# Mutations in a minibinder against Clostridium RNA polymerase subunit sigma

The target was RNA polymerase subunit sigma from Clostridium, possibly a single domain of it.

Target sequence: MRNNKYIEALLYNYNRNKVDIKNMKLDLEVLENDYQGVGAIVYEERTQATNAFTSSVENEIIRRDEKIIKLRNDIRLKEIEVQKIDNIVESLSDKEQQFIRLKYFEKNTHNQISEKIDISFDYINEYRLKTLNKISRFILE

Starting binder sequence: DEERLLQFLQTDEGDELFDILINYGDPEDDNDDDSAEAAAIIRSYIDEFGFEDWDEFADAIISLVIEEYESQ

Co-folded model of the target and the binder:
């Protein structure tokens, strides 16, 4: 079923999402600092402004505000996605949590996992599917 | 080309590639004999779709799967 592929993709991408959030917050700081600088520019140029010049500056402020709002919303959506994964993982047993971390967050092969935790290589796929089915109840229901 | 890759991921062969990518990992890591055959398959698709390495290819596939599911 394609639902398990979606769940696996979300788990696989978990650490990248955390890095993306950090980088997006830095991008937001840059935009917010540029916004504060625009106010100083507008004040200085008003001594010589025409209607066309003033309108162009006002349009630039609006475009920057729209970028800031969009970036804030994008950050919140990614934070919510990460928090949902955190909540679901926390609801699992300690062994299930260790499996998810090894498999998807650390991206180990089944052979490497069987060396690190008490799950035989022949059982890993069955264990994976059982764990994914449990997770699907929390995401899809 | 990402559109070509997205269309491929909708096929049975694309589903199999996703399973290989998720379950067998980077082909340059040490693995069993099944992983060696999976590694050859992954390297062939990396070359076909014009990616530089496994990390770039895996990131693209994961992003496309998420975007496709969430667009429904």
């Amino acid at each position: 079923m394609r639902n398990n592929k979606y769940i696996e993709a979300l788990l696989y991408n978990y650490n990248r999402n955390k890095v993306d959030i950090k980088n997006m917050k830095l991008d937001l700081e840059v935009l917010e600092n540029d916004y504060q600088g625009v106010g100083a520019i507008v004040y200085e140029e008003r001594t010589q402004a025409t209607n066309a010049f003033t309108s162009s500056v006002e349009n630039e402020i609006i475009r920057r505000d729209e970028k800031i709002i969009k970036l804030r919303n994008d950050i919140r959506l990614k934070e919510i996605e990460v928090q949902k994964i955190d909540n679901i993982v926390e609801s699992l047993s300690d062994k299930e949590q260790q499996f998810i971390r090894l498999k998807y967050f650390e991206k180990n092969t089944h052979n490497q996992i069987s060396e690190k935790i008490d799950i035989s290589f022949d059982y890993i796929n069955e264990y994976r599917l059982k764990t994914l089915n449990k997770i699907s109840r929390f995401i899809l229901e | 080309d990402e559109e070509r890759l997205l269309q491929f991921l909708q096929t049975d062969e694309g589903d199999e590639l996703f399973d290989i990518l998720i379950n067998y990992g980077d082909p340059e890591d040490d693995n069993d004999d099944d992983s060696a055959e999976a590694a050859a398959i992954i390297r062939s698709y990396i070359d076909e779709f014009g990616f530089e390495d496994w990390d770039e290819f895996a990131d693209a596939i994961i992003s496309l799967v998420i975007e496709e599911y969430e667009s429904q």

All structures and outcomes below were computed, and none was measured in a laboratory.

## E68W

Binder Glu68, in helix 4, had no stable contact with the target. E68W pushed predicted binding upward, and the mutant became the parent. Trp68 packed against target Met1, while neighboring Tyr69 gained hydrogen bonds to the backbone of target Met1 and Arg2. The indole probably helped hold the target's N terminus in place.

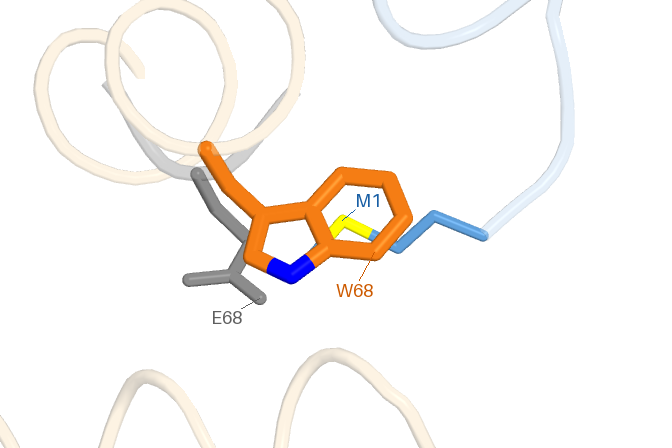
E68W beside target Met1, with the old side chain in gray, the new one in orange and the target in blue. Only one of the repeated predictions is pictured each time, with dashes for its possible hydrogen bonds; the text goes by what most predictions agree on, which may be fewer bonds.

## F18Q + Y69L

Binder Phe18, in helix 2, lay against target Lys5, Glu8 and Ala9. Binder Tyr69 hydrogen-bonded to the target's N-terminal backbone and packed against its Met1, Asn3 and Tyr6. Our calculations indicated that F18Q + Y69L strongly disfavored complex formation, and the mutant was discarded. No reliable binding geometry emerged, and the loss of either aromatic ring could have been responsible.

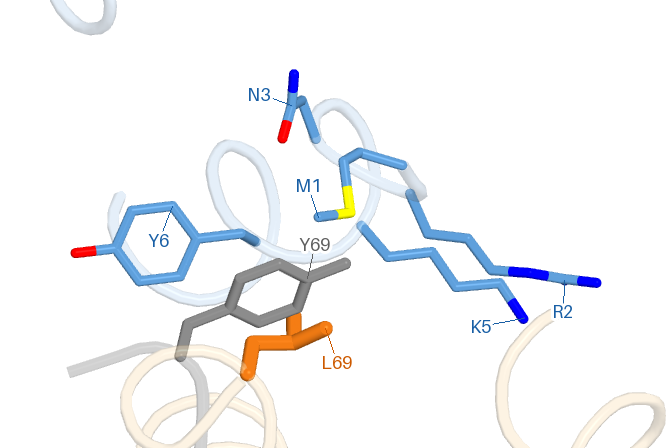
Y69L with target Met1, Arg2, Asn3, Lys5 and Tyr6.

## G14A + D19T + E70D

Binder Gly14 grazed target Lys5, Asp19 formed a salt bridge with target Arg2, and Glu70 packed against and hydrogen-bonded to target Tyr6. Once G14A + D19T + E70D was introduced, predicted binding became much weaker, so the parent was retained. Ala14 had no lasting contact, Thr19 only brushed target Arg128, and Asp70 kept the hydrogen bond without the packing. The lost salt bridge or the added methyl at position 14 may have been costly, but neither was isolated.

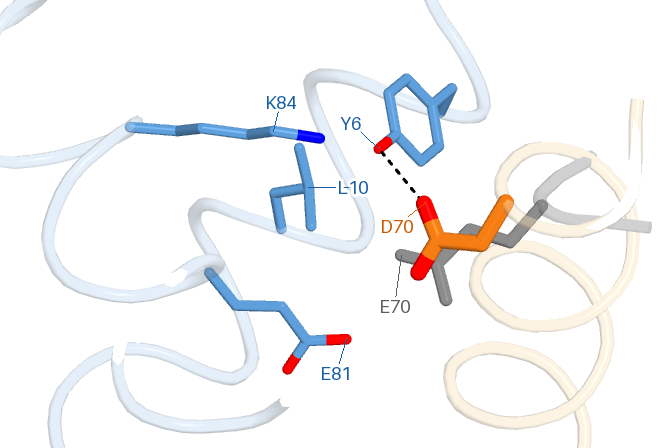
E70D with target Tyr6, Leu10, Glu81 and Lys84.

## D33T + Y69R

Binder Asp33, in a loop, had no persistent target contact, whereas Tyr69 held the target's N terminus. D33T + Y69R drove computed binding sharply downward and was not kept. Thr33 remained unengaged. Arg69 reached target Asn3 and Tyr6 but lost the backbone hydrogen bonds and Met1 packing, suggesting that a flexible cation was a poor substitute for the phenol ring.

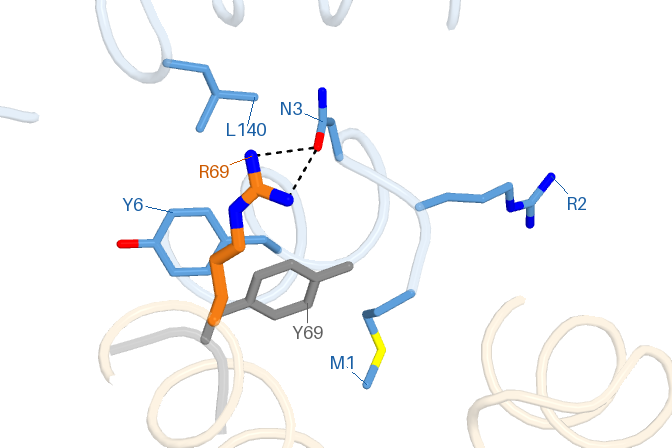
Y69R with target Met1, Arg2, Asn3 and Tyr6.

## D32T + E37A + W68D

Binder Asp32 lightly touched target Asn111, Glu37 in helix 3 had no stable target partner, and Trp68 covered target Met1. The calculations indicated that D32T + E37A + W68D disfavored association, and the parent stood. None of the new side chains engaged the target, and binder Tyr69 lost its hydrogen bonds to target Met1 and Arg2. This reversal of the E68W gains pointed to position 68 as the likely cause.

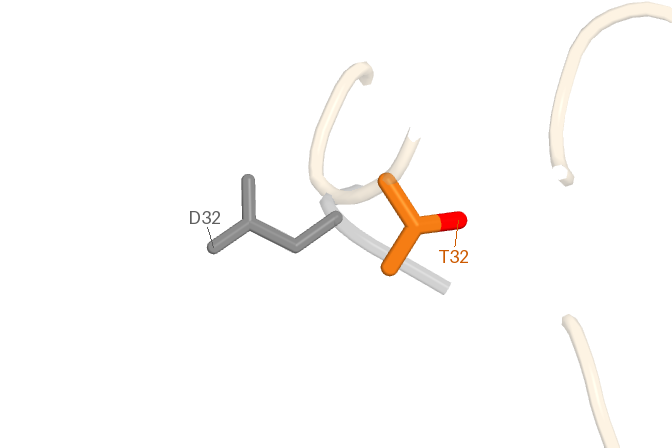
D32T, with the old binder overlaid on the new pose and no target residue close enough to draw.

## D59Y + I62M

In binder helix 4, Asp59 formed a salt bridge with target Arg16, and Ile62 contacted target Ala9, Tyr12 and Asn13. With D59Y + I62M, the design was predicted to bind more tightly and became the parent. Tyr59 packed against target Asn13 and Arg16 and hydrogen-bonded to Asn17 and Asp20, while Met62 stayed on target Ala9 and Tyr12. Binder Glu56 took over the salt bridge, and Ala58 met target Tyr12. The pair apparently broadened the interface without sacrificing charge pairing.

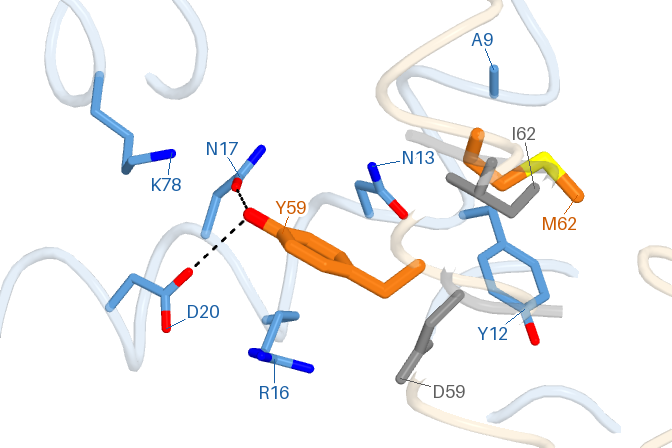
D59Y + I62M with target Ala9, Tyr12, Asn13, Arg16, Asn17 and Asp20.

## I22W + I66M

Binder Ile22 rested against target Glu8, Tyr12 and Tyr104, and binder Ile66 against target Tyr6, Ala9 and Leu10. I22W + I66M pushed modelled binding far downward and was rejected. The binder could not be placed reliably. One or both sites may have needed the compact, branched shape of isoleucine.

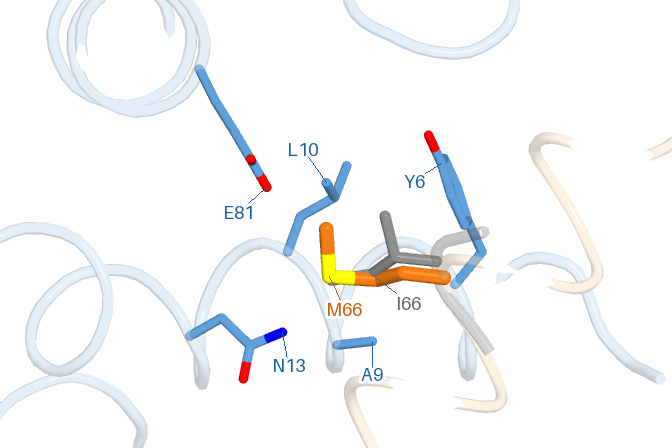
I66M with target Tyr6, Ala9, Leu10 and Asn13.

## S63E

Binder Ser63, in helix 4, hydrogen-bonded to target Asn13. Our calculations found S63E roughly neutral toward complex formation, and serine was retained. Glu63 kept that bond, added another to target Asn17 and formed a salt bridge with target Lys78. Repulsion from nearby target Glu81 may have offset these gains.

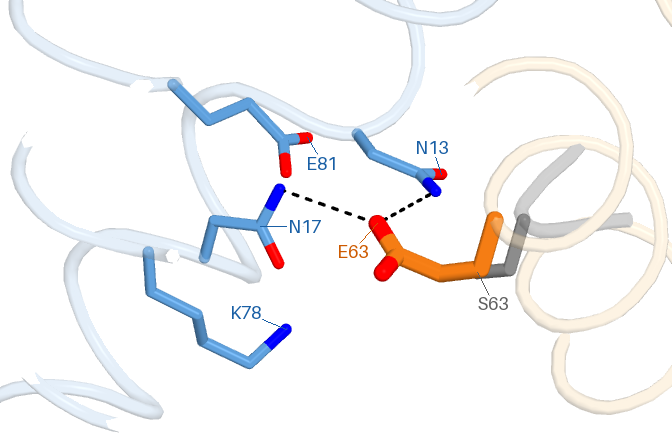
S63E with target Asn13, Asn17, Lys78 and Glu81.

## N23D

Binder Asn23, in helix 2, hydrogen-bonded to target Lys103. Once N23D was introduced, predicted binding was neither tighter nor weaker, leaving the parent in place. Asp23 formed a salt bridge with the same lysine, which also gained a backbone hydrogen bond with binder Ile22. The cost of desolvating the carboxylate possibly cancelled the benefit.

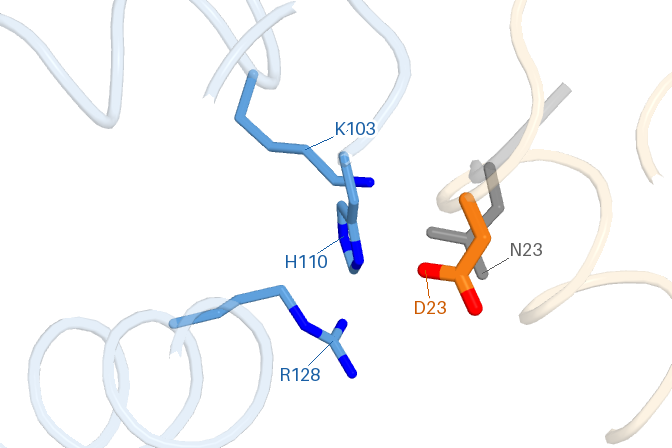
N23D with target Lys103, His110 and Arg128.

## Y59H

Binder Tyr59 spanned target Asn13, Arg16, Asn17 and Asp20. Y59H left computed binding essentially unmoved and was not adopted. His59 packed against target Arg16 and hydrogen-bonded to Asn13, suggesting that a smaller ring could serve without the bonds to Asn17 and Asp20.

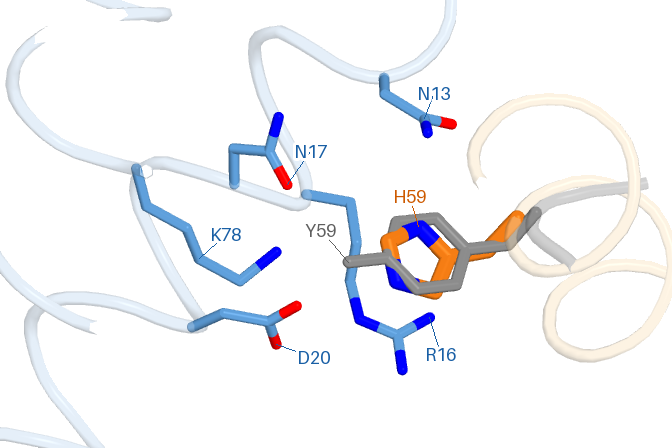
Y59H with target Asn13, Arg16, Asn17 and Asp20.

## N23L + W54F + V65T

Binder Asn23 hydrogen-bonded to target Lys103, Trp54 had no stable target contact, and Val65 sat against target Ala9. The calculations indicated that N23L + W54F + V65T favored complex formation, and this mutant became the parent. Leu23 skimmed target Lys103, His110, Asn125 and Arg128, Phe54 grazed target Tyr12, and Thr65 packed against target Lys5 and Ala9. Binder Asp15 and Ile22 gained backbone hydrogen bonds with target Lys5 and Lys103, respectively. Helix 2 may have seated better, although no single mutation could be credited.

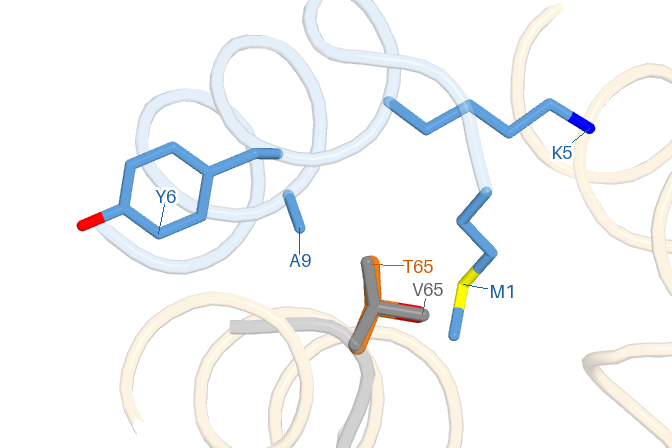
V65T with target Met1, Lys5, Tyr6 and Ala9.

## S63Q + T65V

Binder Ser63 hydrogen-bonded to target Asn13, and Thr65 contacted target Lys5 and Ala9. With S63Q + T65V, expected affinity stayed about the same, and the parent was kept. Gln63 bonded to target Asn13 and Asn17, while Val65 preserved the packing. The threonine hydroxyl therefore seemed unlikely to explain the preceding gain by itself.

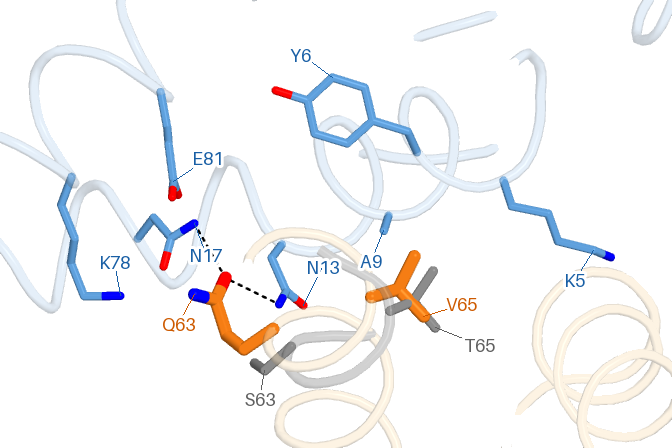
S63Q + T65V with target Lys5, Ala9, Asn13 and Asn17.

## M62L

Binder Met62 lay against target Ala9 and Tyr12. M62L pushed predicted binding downward, so methionine stayed. Leu62 kept both contacts and added target Asn13, but binder Phe18 lost target Ala9 and binder Ile22 lost target Tyr104. A branched side chain here may have disturbed the fit of helix 2, consistent with the earlier gain when Ile62 was one of two residues replaced.

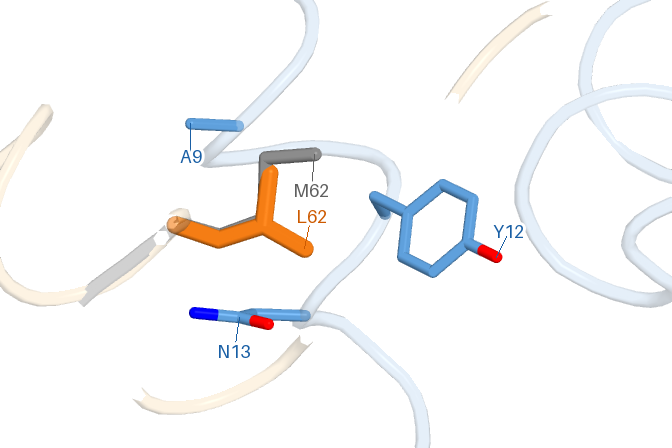
M62L with target Ala9, Tyr12 and Asn13.

## E70D

Binder Glu70 packed against and hydrogen-bonded to target Tyr6, near the like charge of target Glu81. Our calculations indicated that E70D was about neutral, and it was not carried forward. Asp70 reproduced all these interactions, implying that G14A or D19T more likely caused the earlier triple mutant's decline.

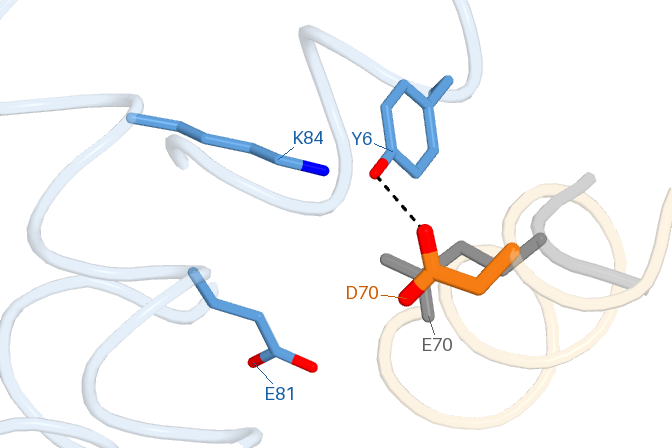
E70D with target Tyr6, Glu81 and Lys84.

## L23F + E56F + Y59I

Binder Leu23 loosely touched the patch around target His110, Glu56 paired with target Arg16, and Tyr59 engaged target Asn13, Arg16 and Asp20. Once L23F + E56F + Y59I was introduced, modelled binding weakened, and the mutant was dropped. Phe23 packed against target His110, Phe56 found no stable partner, and Ile59 retained only target Arg16. Losing both the salt bridge and the ring beside that arginine was a plausible cause.

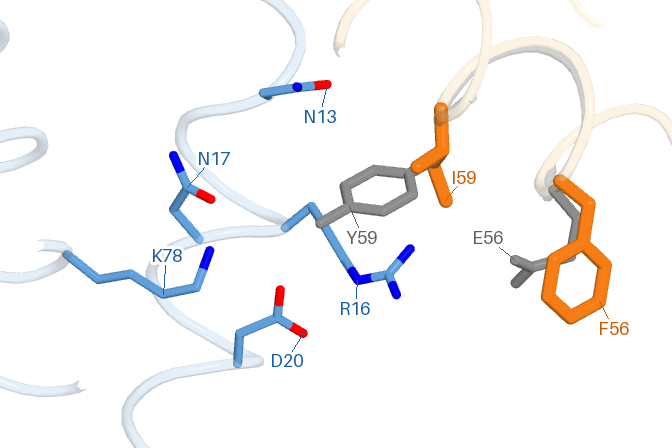
E56F + Y59I with target Asn13, Arg16, Asn17 and Asp20.

## D15N + E70S

Binder Asp15 held target Lys5 through packing, a salt bridge and a backbone hydrogen bond, while Glu70 engaged target Tyr6. D15N + E70S moved predicted binding in neither direction, and the parent remained. Asn15 kept only the packing, and Ser70 scarcely reached the tyrosine. These polar contacts were perhaps dispensable, or their loss was balanced by less repulsion from target Glu81.

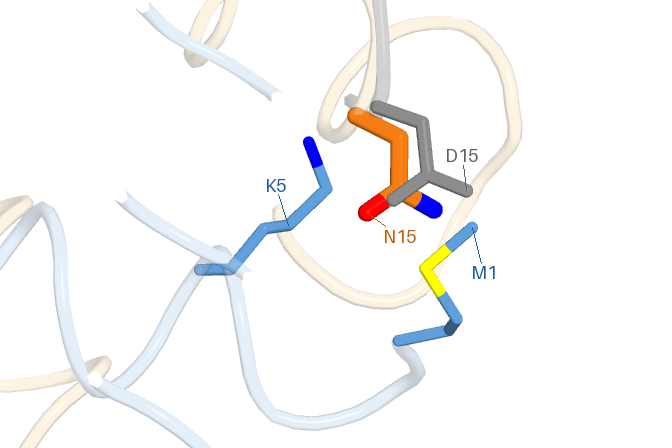
D15N with target Met1 and Lys5.

## Y59W + T65F

Binder Tyr59 contacted target Asn13, Arg16 and Asp20, and Thr65 touched target Lys5 and Ala9. The calculations showed Y59W + T65F to be roughly neutral toward association, and it was not adopted. Trp59 packed against target Arg16, Phe65 against target Lys5 and Tyr6, and binder Trp68 gained target Arg2. Both mutated sites appeared to tolerate bulk, though opposing effects could not be excluded.

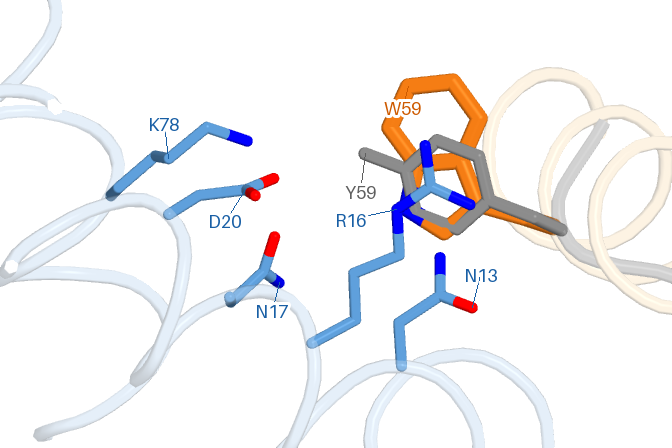
Y59W with target Asn13, Arg16, Asn17 and Asp20.

## F18M + I22Y + D33G

Binder Phe18 covered target Lys5, Glu8 and Ala9, and Ile22 packed against target Glu8, Tyr12 and Tyr104. Binder Asp33 by now hydrogen-bonded to target Thr109, His110 and Asn111. With F18M + I22Y + D33G, predicted binding became far weaker, and the parent was retained. Met18 kept only target Lys5, Tyr22 lost target Tyr12 while bonding to the Ala9 backbone, and Gly33 disengaged. Any of these losses could have contributed.

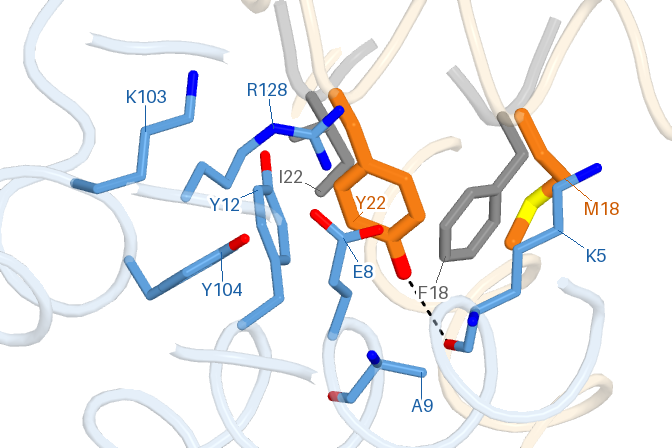
F18M + I22Y with target Lys5, Glu8, Ala9, Tyr12, Lys103 and Tyr104.

## Final design: N23L + W54F + D59Y + I62M + V65T + E68W

The best design had a confidently modelled interface and was predicted to bind far better than the starting binder.

Final sequence: DEERLLQFLQTDEGDELFDILILYGDPEDDNDDDSAEAAAIIRSYIDEFGFEDFDEFAYAIMSLTIEWYESQ

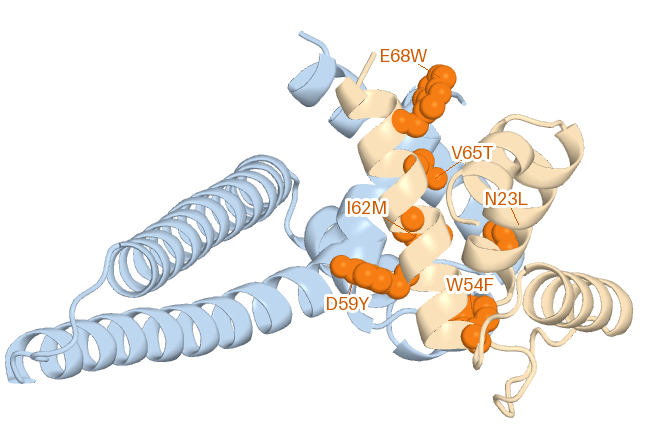
The final complex, with the target in pale blue, the binder in pale orange and side chains differing from the start as orange spheres.

The predictions favored a binder that covered the target's N-terminal helix with close-fitting nonpolar side chains. Binder Phe18, Ile22, Met62 and Ile66 formed this core, with flexible methionine preferred over leucine at position 62. On one side, binder Trp68 and Tyr69 held the target's N terminus. On the other, the favored designs placed an aromatic ring at position 59 and a carboxylate at position 56 beside target Arg16. Binder Asp33 added hydrogen bonds around target Thr109 and Asn111.

Binder positions 15, 23, 63, 65 and 70 tolerated some variation, and new salt bridges at 23 or 63 brought no predicted gain. The predictions argued against removing the rings at 18, 68 and 69, placing large aromatics at 22, or stripping the contacts around target Arg16, although most of this evidence came from combined mutations.